Mutating an antibody Fv against ribosomal protein bS20

The surface this antibody covers is mostly helical and rich in arginine and lysine, whose side chains offer both a positive tip and a long stem to pack against. It belongs to small ribosomal subunit protein bS20 from a SAR202 cluster bacterium. Every structure and outcome here is a computed prediction of the interface, not a laboratory result.

The target sequence is: MPSAKSTRVSENRRKRKAPILTQTRNYVKKARILIKDGNFDDAKKAVMAAEKSLDKAAQKGVVHKGNAARRKSRLAKQLNDLVKAG

The starting Fv is: VH: QVQLVQSGAEVKKPGSSVKVSCKASGDTFSDYEISWVRQAPGQGLEWMGGINPGLGITNYAPKFQDTVTITADKSTNTVYMEMRSLRSEDTAVYYCASEDAYGTDGNMFDPWGQGTLVTVSS VL: QSALTQPASVSGSPGQSITISCTGTSSDVREYASVSWYQQHPGKAPKLMIFDDNKRPSGVSNRFSGSKSGNTASLTISGLQVEDEADYYCSSYALKTNRWVFGGGTKLTVL

This is the structural model for those sequences.
Amino acid sequence: MPSAKSTRVSENRRKRKAPILTQTRNYVKKARILIKDGNFDDAKKAVMAAEKSLDKAAQKGVVHKGNAARRKSRLAKQLNDLVKAG
Amino acid sequence: QVQLVQSGAEVKKPGSSVKVSCKASGDTFSDYEISWVRQAPGQGLEWMGGINPGLGITNYAPKFQDTVTITADKSTNTVYMEMRSLRSEDTAVYYCASEDAYGTDGNMFDPWGQGTLVTVSS
Amino acid sequence: QSALTQPASVSGSPGQSITISCTGTSSDVREYASVSWYQQHPGKAPKLMIFDDNKRPSGVSNRFSGSKSGNTASLTISGLQVEDEADYYCSSYALKTNRWVFGGGTKLTVL
């Protein structure tokens, strides 16, 4: 069913990626929240979990491997910046 | 259907500052990263920096690190780019553009704001 | 200059196909980096044509296609129309420096 509610990304992508994308987005969101909270140990665990989910999504082809690499790199930088601020 | 609407054109003197706004309408603001891209007359596109509005975390190209400040106001869904110590070579059209904050919908700039012409002349 | 190199100009006749290249010139922009393409008409904001190397957003004509091989991405426009005359930019992300980069742009002339 074509939908006016589709995102601007392609229809193929939306149909095939919903469960894996939701899981990965949730892990990335949790990592971002814990970085904002400032607890390094919790943030580090959350970043590691997000990195594993991004790698899994890239391996399954639902996220472009370059997108996964970019997001992992930015999360790692944000985590490292938390240590430098502290 | 997110839209980015930028503030109007500015005429500035060398040495002054400018602050350009980019207001996002529609979707949840925290699900986007907002970048600033400039284009001098007859030149190509140049990425200046960006912000994750949910975290307030910025990232700057080294060229702009000392003169540009990007901020966000989550209550108004607005991102600001302030450039200080303006020079005539800073005359350009300044665009804001957004991307998915999670990288899972694709890495691209979509949508773009309409652009803000900043003219720096004596 | 730019870590992404594009030809300064390309030309073609209506109905023909043309290809615009975008080559990564540093190790920081690797062959696996995601590439996007933008069309810009004079006085207008850039418009997304291709993302993730070869995907089209909704509303972009299937005359536009993208591909990537090694360090080189390509935008192909088939069935050229006069309206395709514009500047075209590729973009990607430099992992070591955590910043976006644009190619220098390609002026497409439709003769």

Numbering is sequential along each chain and follows no antibody scheme. Binder residues are marked heavy or light, and all others belong to the target. Each mutant is built on the current lead, initially the starting Fv, and its mutations are carried forward only if predicted binding improves.

Versus the current lead, heavy E33Y is predicted to bind worse. The CDR-H1 glutamate forms salt bridges with target R71 and R74, and with tyrosine there the antibody cannot be placed confidently on the target. A neutral ring cannot supply that charge pairing, which is the likely cost.

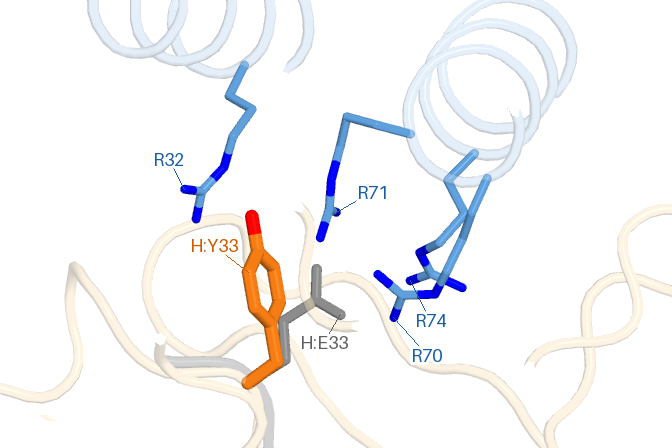
Heavy E33Y is laid onto the earlier pose, with the old side chain gray, the new one orange and target R32, R70, R71 and R74 blue. In every panel, a dashed line is a polar contact in that particular model; the discussion ignores those that don't recur across predictions.

Light W100P leaves the modelled hold on the target looser than the current lead's. This CDR-L3 tryptophan rests against target R70, and the mutant has no reliable pose. Proline removes a broad packing surface and also restricts the backbone, and either change could be responsible.

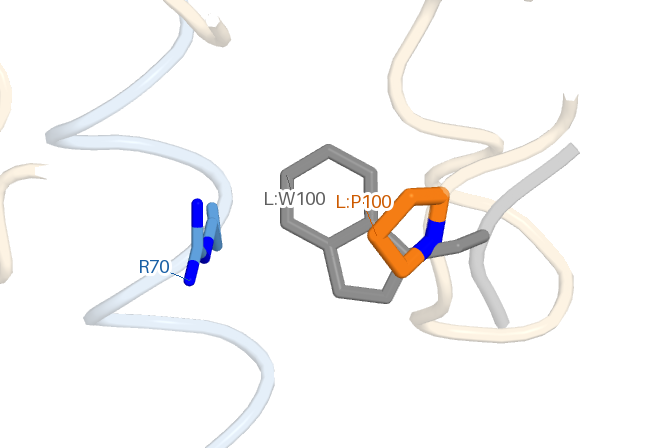
Light W100P is shown with target R70.

With light S34R, the prediction is that it binds the target worse. The CDR-L1 serine hydrogen bonds to target N67, while the arginine mutant finds no convincing binding arrangement. A long, positive side chain probably fits poorly where a small hydroxyl meets this basic protein.

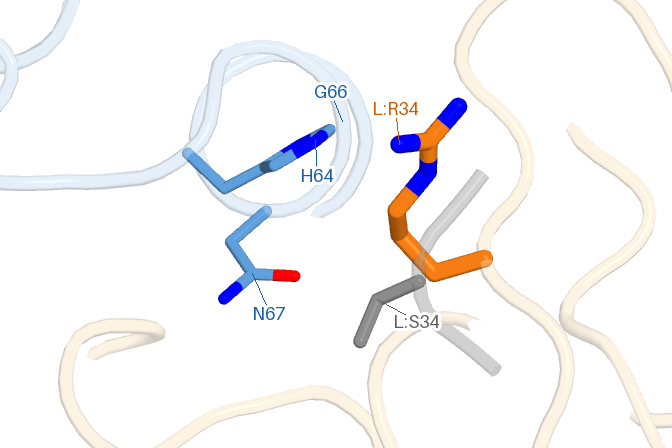
Light S34R is shown with target H64, G66 and N67.

Compared with the current lead, the binder carrying heavy E33T shows a loss of predicted affinity. Threonine cannot form the glutamate's salt bridges to target R71 and R74, and the pose is again uncertain. Since a small neutral residue and a large one both fare worse, the missing charge is a better explanation than size.

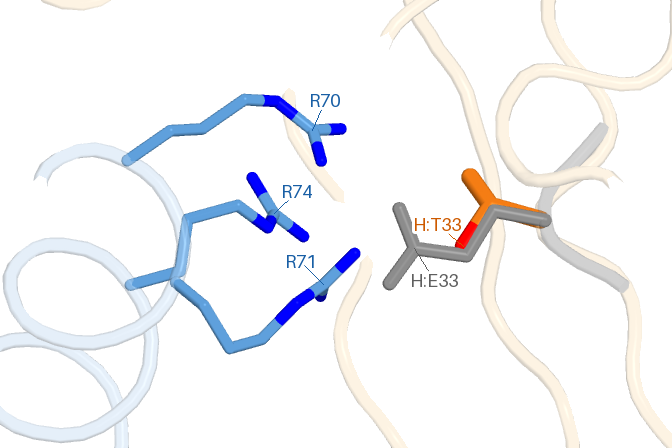
Heavy E33T is laid onto the earlier pose beside target R70, R71 and R74.

For heavy L55Y, the computed verdict is an improved binder. The CDR-H2 leucine lies against target R32 and K36, whereas tyrosine lies against R32 and I33 and makes a backbone hydrogen bond to K36. The pose shifts as well: heavy G103 and heavy D105 gain contacts, while heavy Y102 leaves target R25 and V28. The benefit may therefore come from the rearrangement as much as from the ring itself. This mutant becomes the current lead.

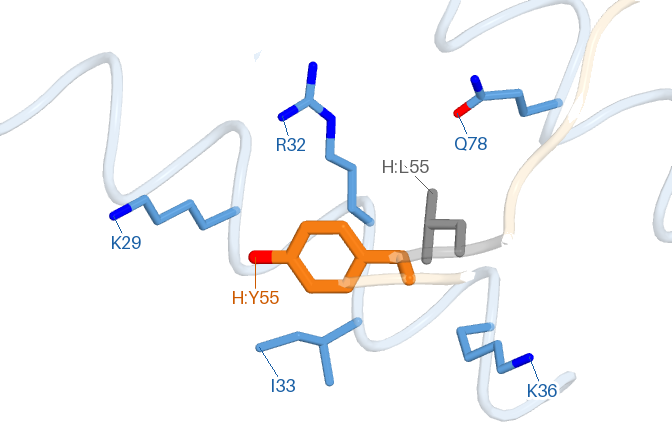
Heavy L55Y is shown with target K29, R32, I33, K36 and Q78.

Versus the current lead, light N98D is predicted to bind far worse. The CDR-L3 asparagine hydrogen bonds to target S73 and the backbone of R74, and packs against S73 and K77. Aspartate keeps the S73 bond and K77 contact in a shifted pose, but loses the rest. It lacks the amide's hydrogen bond donor, which may explain the lost backbone bond. A basic target evidently need not favor an acid at every position.

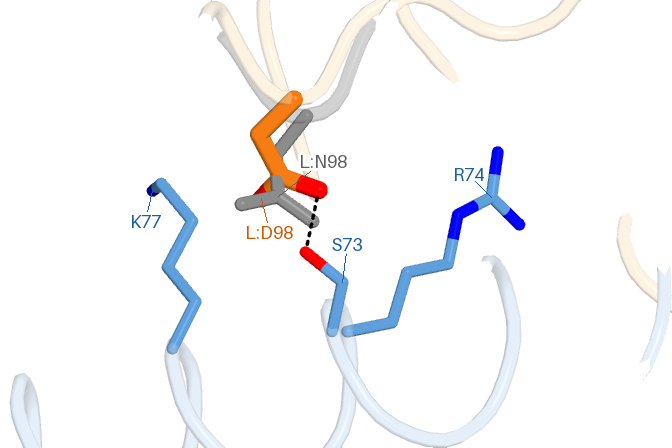
Light N98D is shown with target S73, R74 and K77.

Heavy Y102W/light S34Y leaves the predicted hold looser than the current lead's. In that lead, heavy Y102 of CDR-H3 only grazes target S3, K5 and R8, while the tryptophan settles against L21 and R25. Light Y34 contacts target H64 and G66 as the serine does. The pose moves, however, and salt bridges from heavy D31 to target K29 and from heavy D100 to target R71 disappear. The new packing may not repay those losses, though neither mutation can be blamed alone.

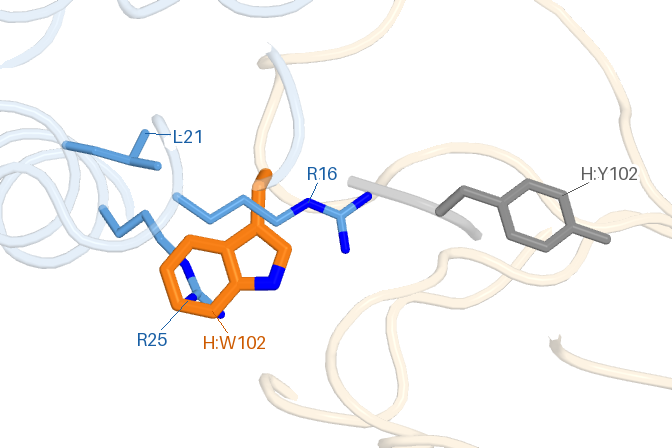
Heavy Y102W is shown with target R16, L21 and R25, with the old binder laid onto the new pose.

As for heavy I57T, it is expected to bind the target worse. The CDR-H2 isoleucine packs against target Q78, which the shorter, more polar threonine hardly reaches. The pose shifts, again giving up the salt bridges of heavy D31 and heavy D100. Isoleucine's nonpolar bulk may help to seat the heavy chain.

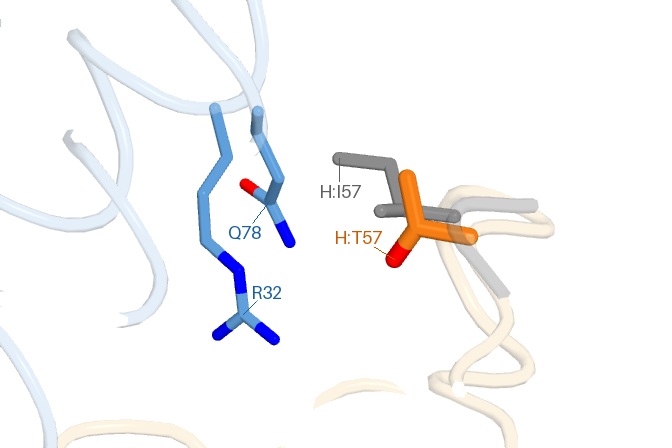
Heavy I57T is shown with target R32 and Q78.

In comparison to the current lead, heavy E99Q/D105N shows a large loss of predicted affinity. Within CDR-H3, heavy E99 forms salt bridges with target R70 and R74, and heavy D105 with target R25 and R71. The amides keep roughly the same shapes without the charge, and no dependable pose emerges. That points to charge as important in this loop, without telling us which acid matters more.

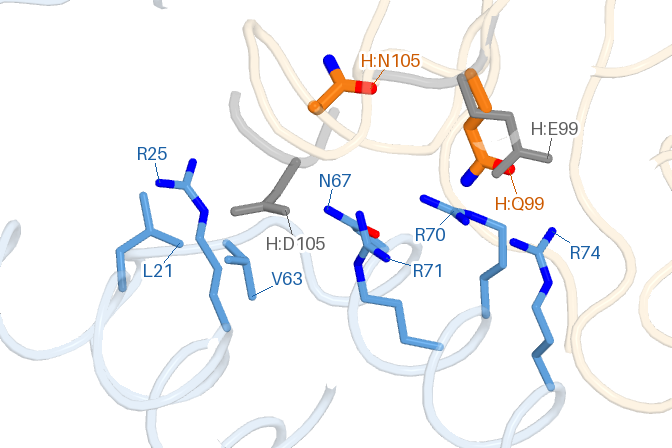
Heavy E99Q/D105N is laid onto the earlier pose beside target L21, R25, V63, N67, R70, R71 and R74.

Light S34T loosens the modelled hold relative to the current lead. Serine here sits against target H64 and G66, but threonine only brushes them. As the pose shifts, CDR-H3 gains hydrogen bonds nearby, while light D53 loses its bond to target H64 and heavy D105 its salt bridge to target R71. Taken with the arginine and tyrosine mutants, this suggests a site with little room for even an added methyl group.

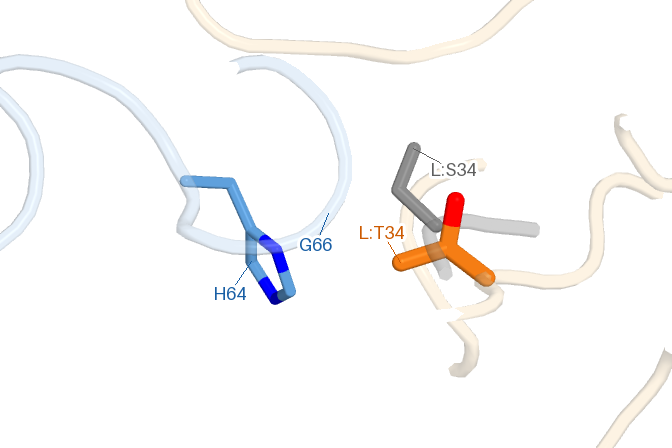
Light S34T is shown with target H64 and G66.

For heavy D110Y, the computed verdict is an equivalent binder, so the current lead stays. The CDR-H3 aspartate packs against target R8 and forms a salt bridge with it, whereas tyrosine makes no consistent contact. This bridge seems dispensable, a reminder that seeing a contact does not tell us what it is worth.

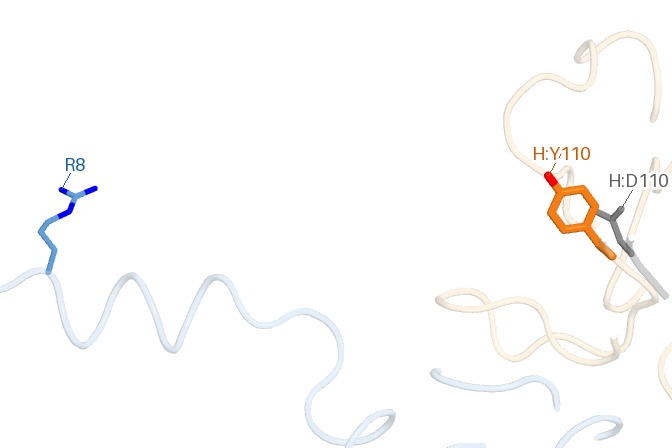
Heavy D110Y is shown with target R8.

Against the current lead, light Y93K is predicted to bind far worse. The CDR-L3 tyrosine leans on target R70 and R74, and the lysine mutant cannot be positioned with confidence. It trades a packing surface for a positive charge beside these arginines, so repulsion is a plausible cause.

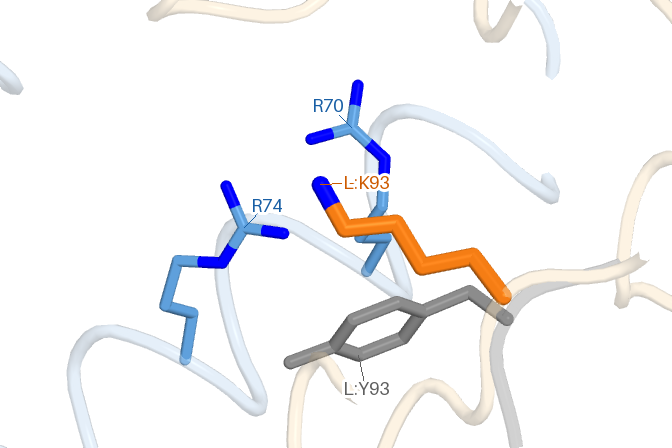
Light Y93K is laid onto the earlier pose beside target R70 and R74.

Heavy D105K/light W100P leaves the predicted hold far looser than the current lead's. The first mutation reverses a charge paired with target R25 and R71, and the second removes the ring lying on R70. No trustworthy pose remains. The proline is unfavorable on its own in the starting Fv, and the reversal probably adds to the damage, but its share is not isolated.

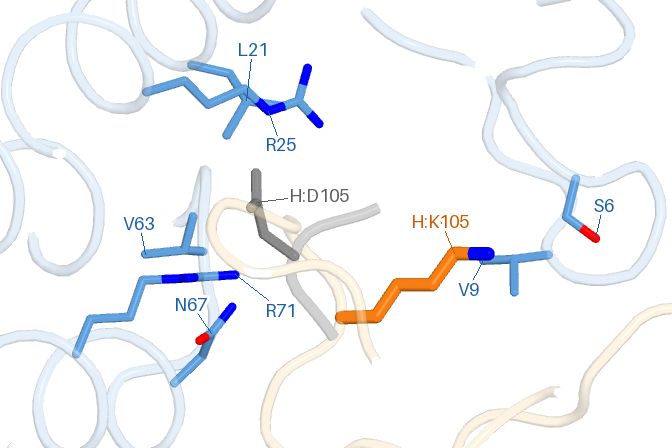
Heavy D105K is laid onto the earlier pose beside target S6, V9, L21, R25, V63, N67 and R71.

With heavy N59S, the prediction is that it binds the target about the same. This CDR-H2 asparagine only skims target K77, and serine has no lasting contact. The pose shifts, but there appears to be little to lose at this position, and the mutation is not kept.

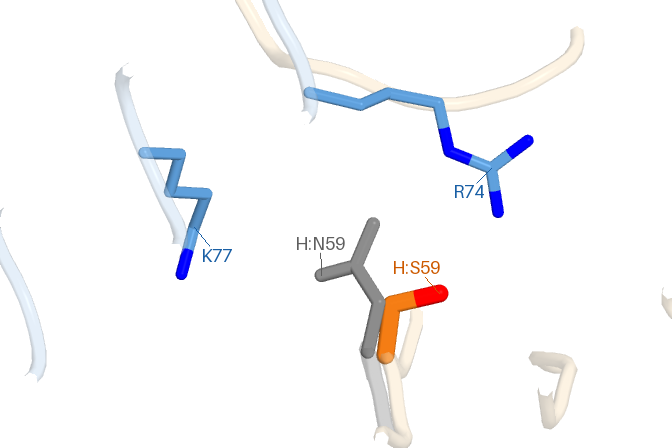
Heavy N59S is shown with target R74 and K77.

Compared with the current lead, the binder carrying heavy N52D shows a gain in predicted affinity. The CDR-H2 asparagine scarcely meets target R32, while aspartate, of nearly the same shape, forms a salt bridge with it. In the shifted pose heavy E33 also gains a bridge to target R71, although those from heavy D31 to target K29 and heavy D100 to target R71 are lost. The likely advantage is a charge placed within reach of a partner without added bulk. The current lead now carries heavy N52D/L55Y.

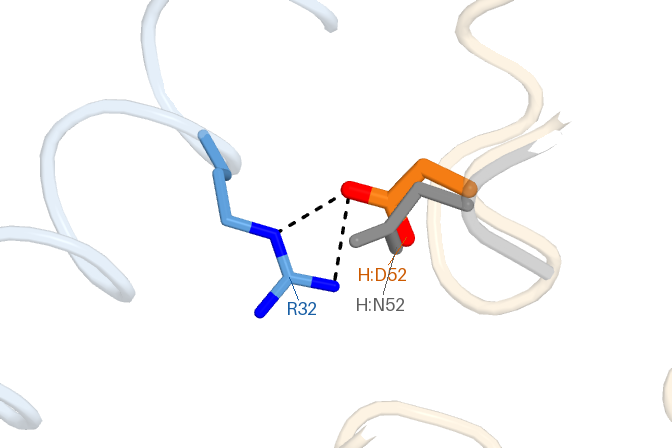
Heavy N52D is shown with target R32.

Versus the current lead, heavy Y55L/light Y93V is predicted to bind better. The restored heavy L55 keeps contact with target R32 but gives up the tyrosine's contacts with I33 and K36. Light V93 stays against target R70 and releases R74. Meanwhile heavy D52 gains a salt bridge to target R74, heavy Y102 packs against target R32, and light A33 meets target R70. Smaller side chains may let their neighbors settle more closely, but neither mutation can take the credit alone. Both are carried forward.

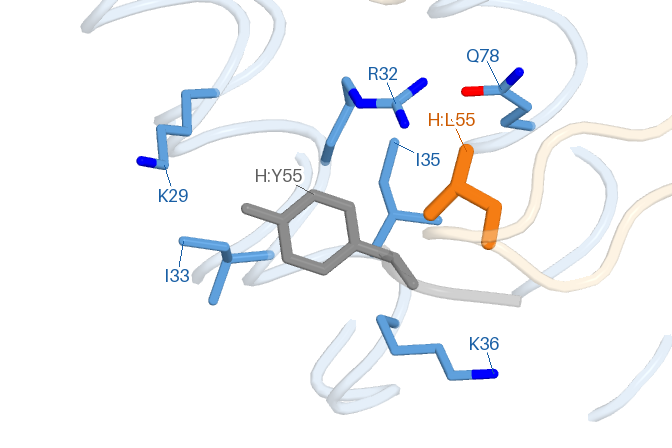
Heavy Y55L is shown with target K29, R32, I33, I35, K36 and Q78.

Heavy G103V/light N98R leaves the modelled hold far looser than the current lead's. The CDR-H3 glycine lightly touches target V63, N67 and R71, and valine makes a backbone hydrogen bond to R71. Light N98 hydrogen bonds to target R70 and packs against R74, whereas arginine engages S73 instead. Heavy D52 loses its bridge to target R74, and heavy T104 its packing against target L21 and hydrogen bond to R25. Crowding in the loop, added positive charge or both could be responsible.

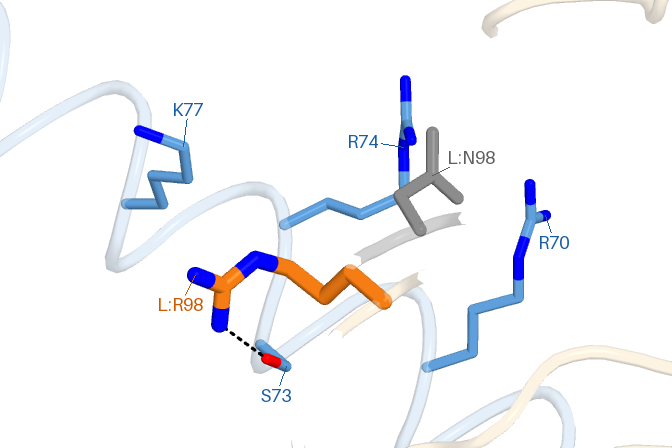
Light N98R is shown with target R70, S73, R74 and K77.

As for heavy Y102L, it is expected to bind the target far worse. In the current lead, the tyrosine stretches across target R25, V28, K29 and R32 and makes a backbone hydrogen bond to R71. Leucine retains R25, V28 and K29 but loses both R32 and that bond. The long, flat ring probably spans this helix face in a way that a shorter, branched side chain cannot.

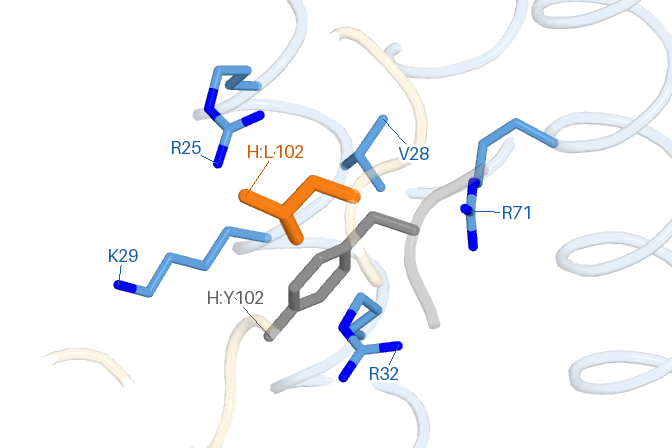
Heavy Y102L is shown with target R25, V28, K29, R32 and R71.

The best design overall is heavy N52D/light Y93V, with heavy position 55 back at its original leucine. It is predicted to bind far better than the starting Fv, and its interface is modelled with confidence.

Its sequence is: VH: QVQLVQSGAEVKKPGSSVKVSCKASGDTFSDYEISWVRQAPGQGLEWMGGIDPGLGITNYAPKFQDTVTITADKSTNTVYMEMRSLRSEDTAVYYCASEDAYGTDGNMFDPWGQGTLVTVSS VL: QSALTQPASVSGSPGQSITISCTGTSSDVREYASVSWYQQHPGKAPKLMIFDDNKRPSGVSNRFSGSKSGNTASLTISGLQVEDEADYYCSSVALKTNRWVFGGGTKLTVL

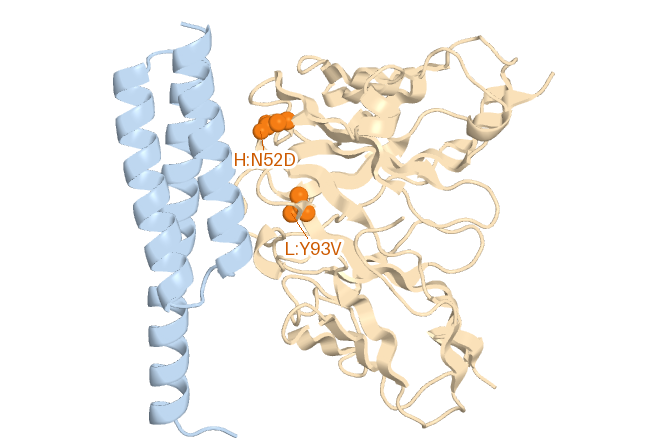
The whole final complex is shown with the target pale blue, the binder pale orange and the side chains of heavy N52D/light Y93V as orange spheres.

Against this target, the predictions favor acids placed directly opposite its arginines. Heavy E33 pairs with target R71 and R74, and heavy D52 with target R32 and R74. Heavy E99 and heavy D105 face target R70 and R25 respectively, though the evidence for them comes only from combined mutations.

Around those charges, the predictions favor close packing: tyrosine at heavy 102 across the helix from target R25 to R32, isoleucine at heavy 57 against target Q78, and tryptophan at light 100 with an uncharged residue such as valine at light 93 against target R70. They also prefer a small serine at light 34 and a neutral asparagine at light 98. Leucine and tyrosine at heavy 55 each appear in an improved design, while heavy 59 and heavy 110 tolerate the changes tried.

The predictions argue against neutralizing or reversing the central acids, bringing lysine or arginine up to this basic surface, enlarging light 34, or trimming the packing side chains at heavy 57 and heavy 102. They favor a new negative charge where it reaches a partner, as at heavy 52, but not where it replaces an amide already bonded to the target's backbone, as at light 98.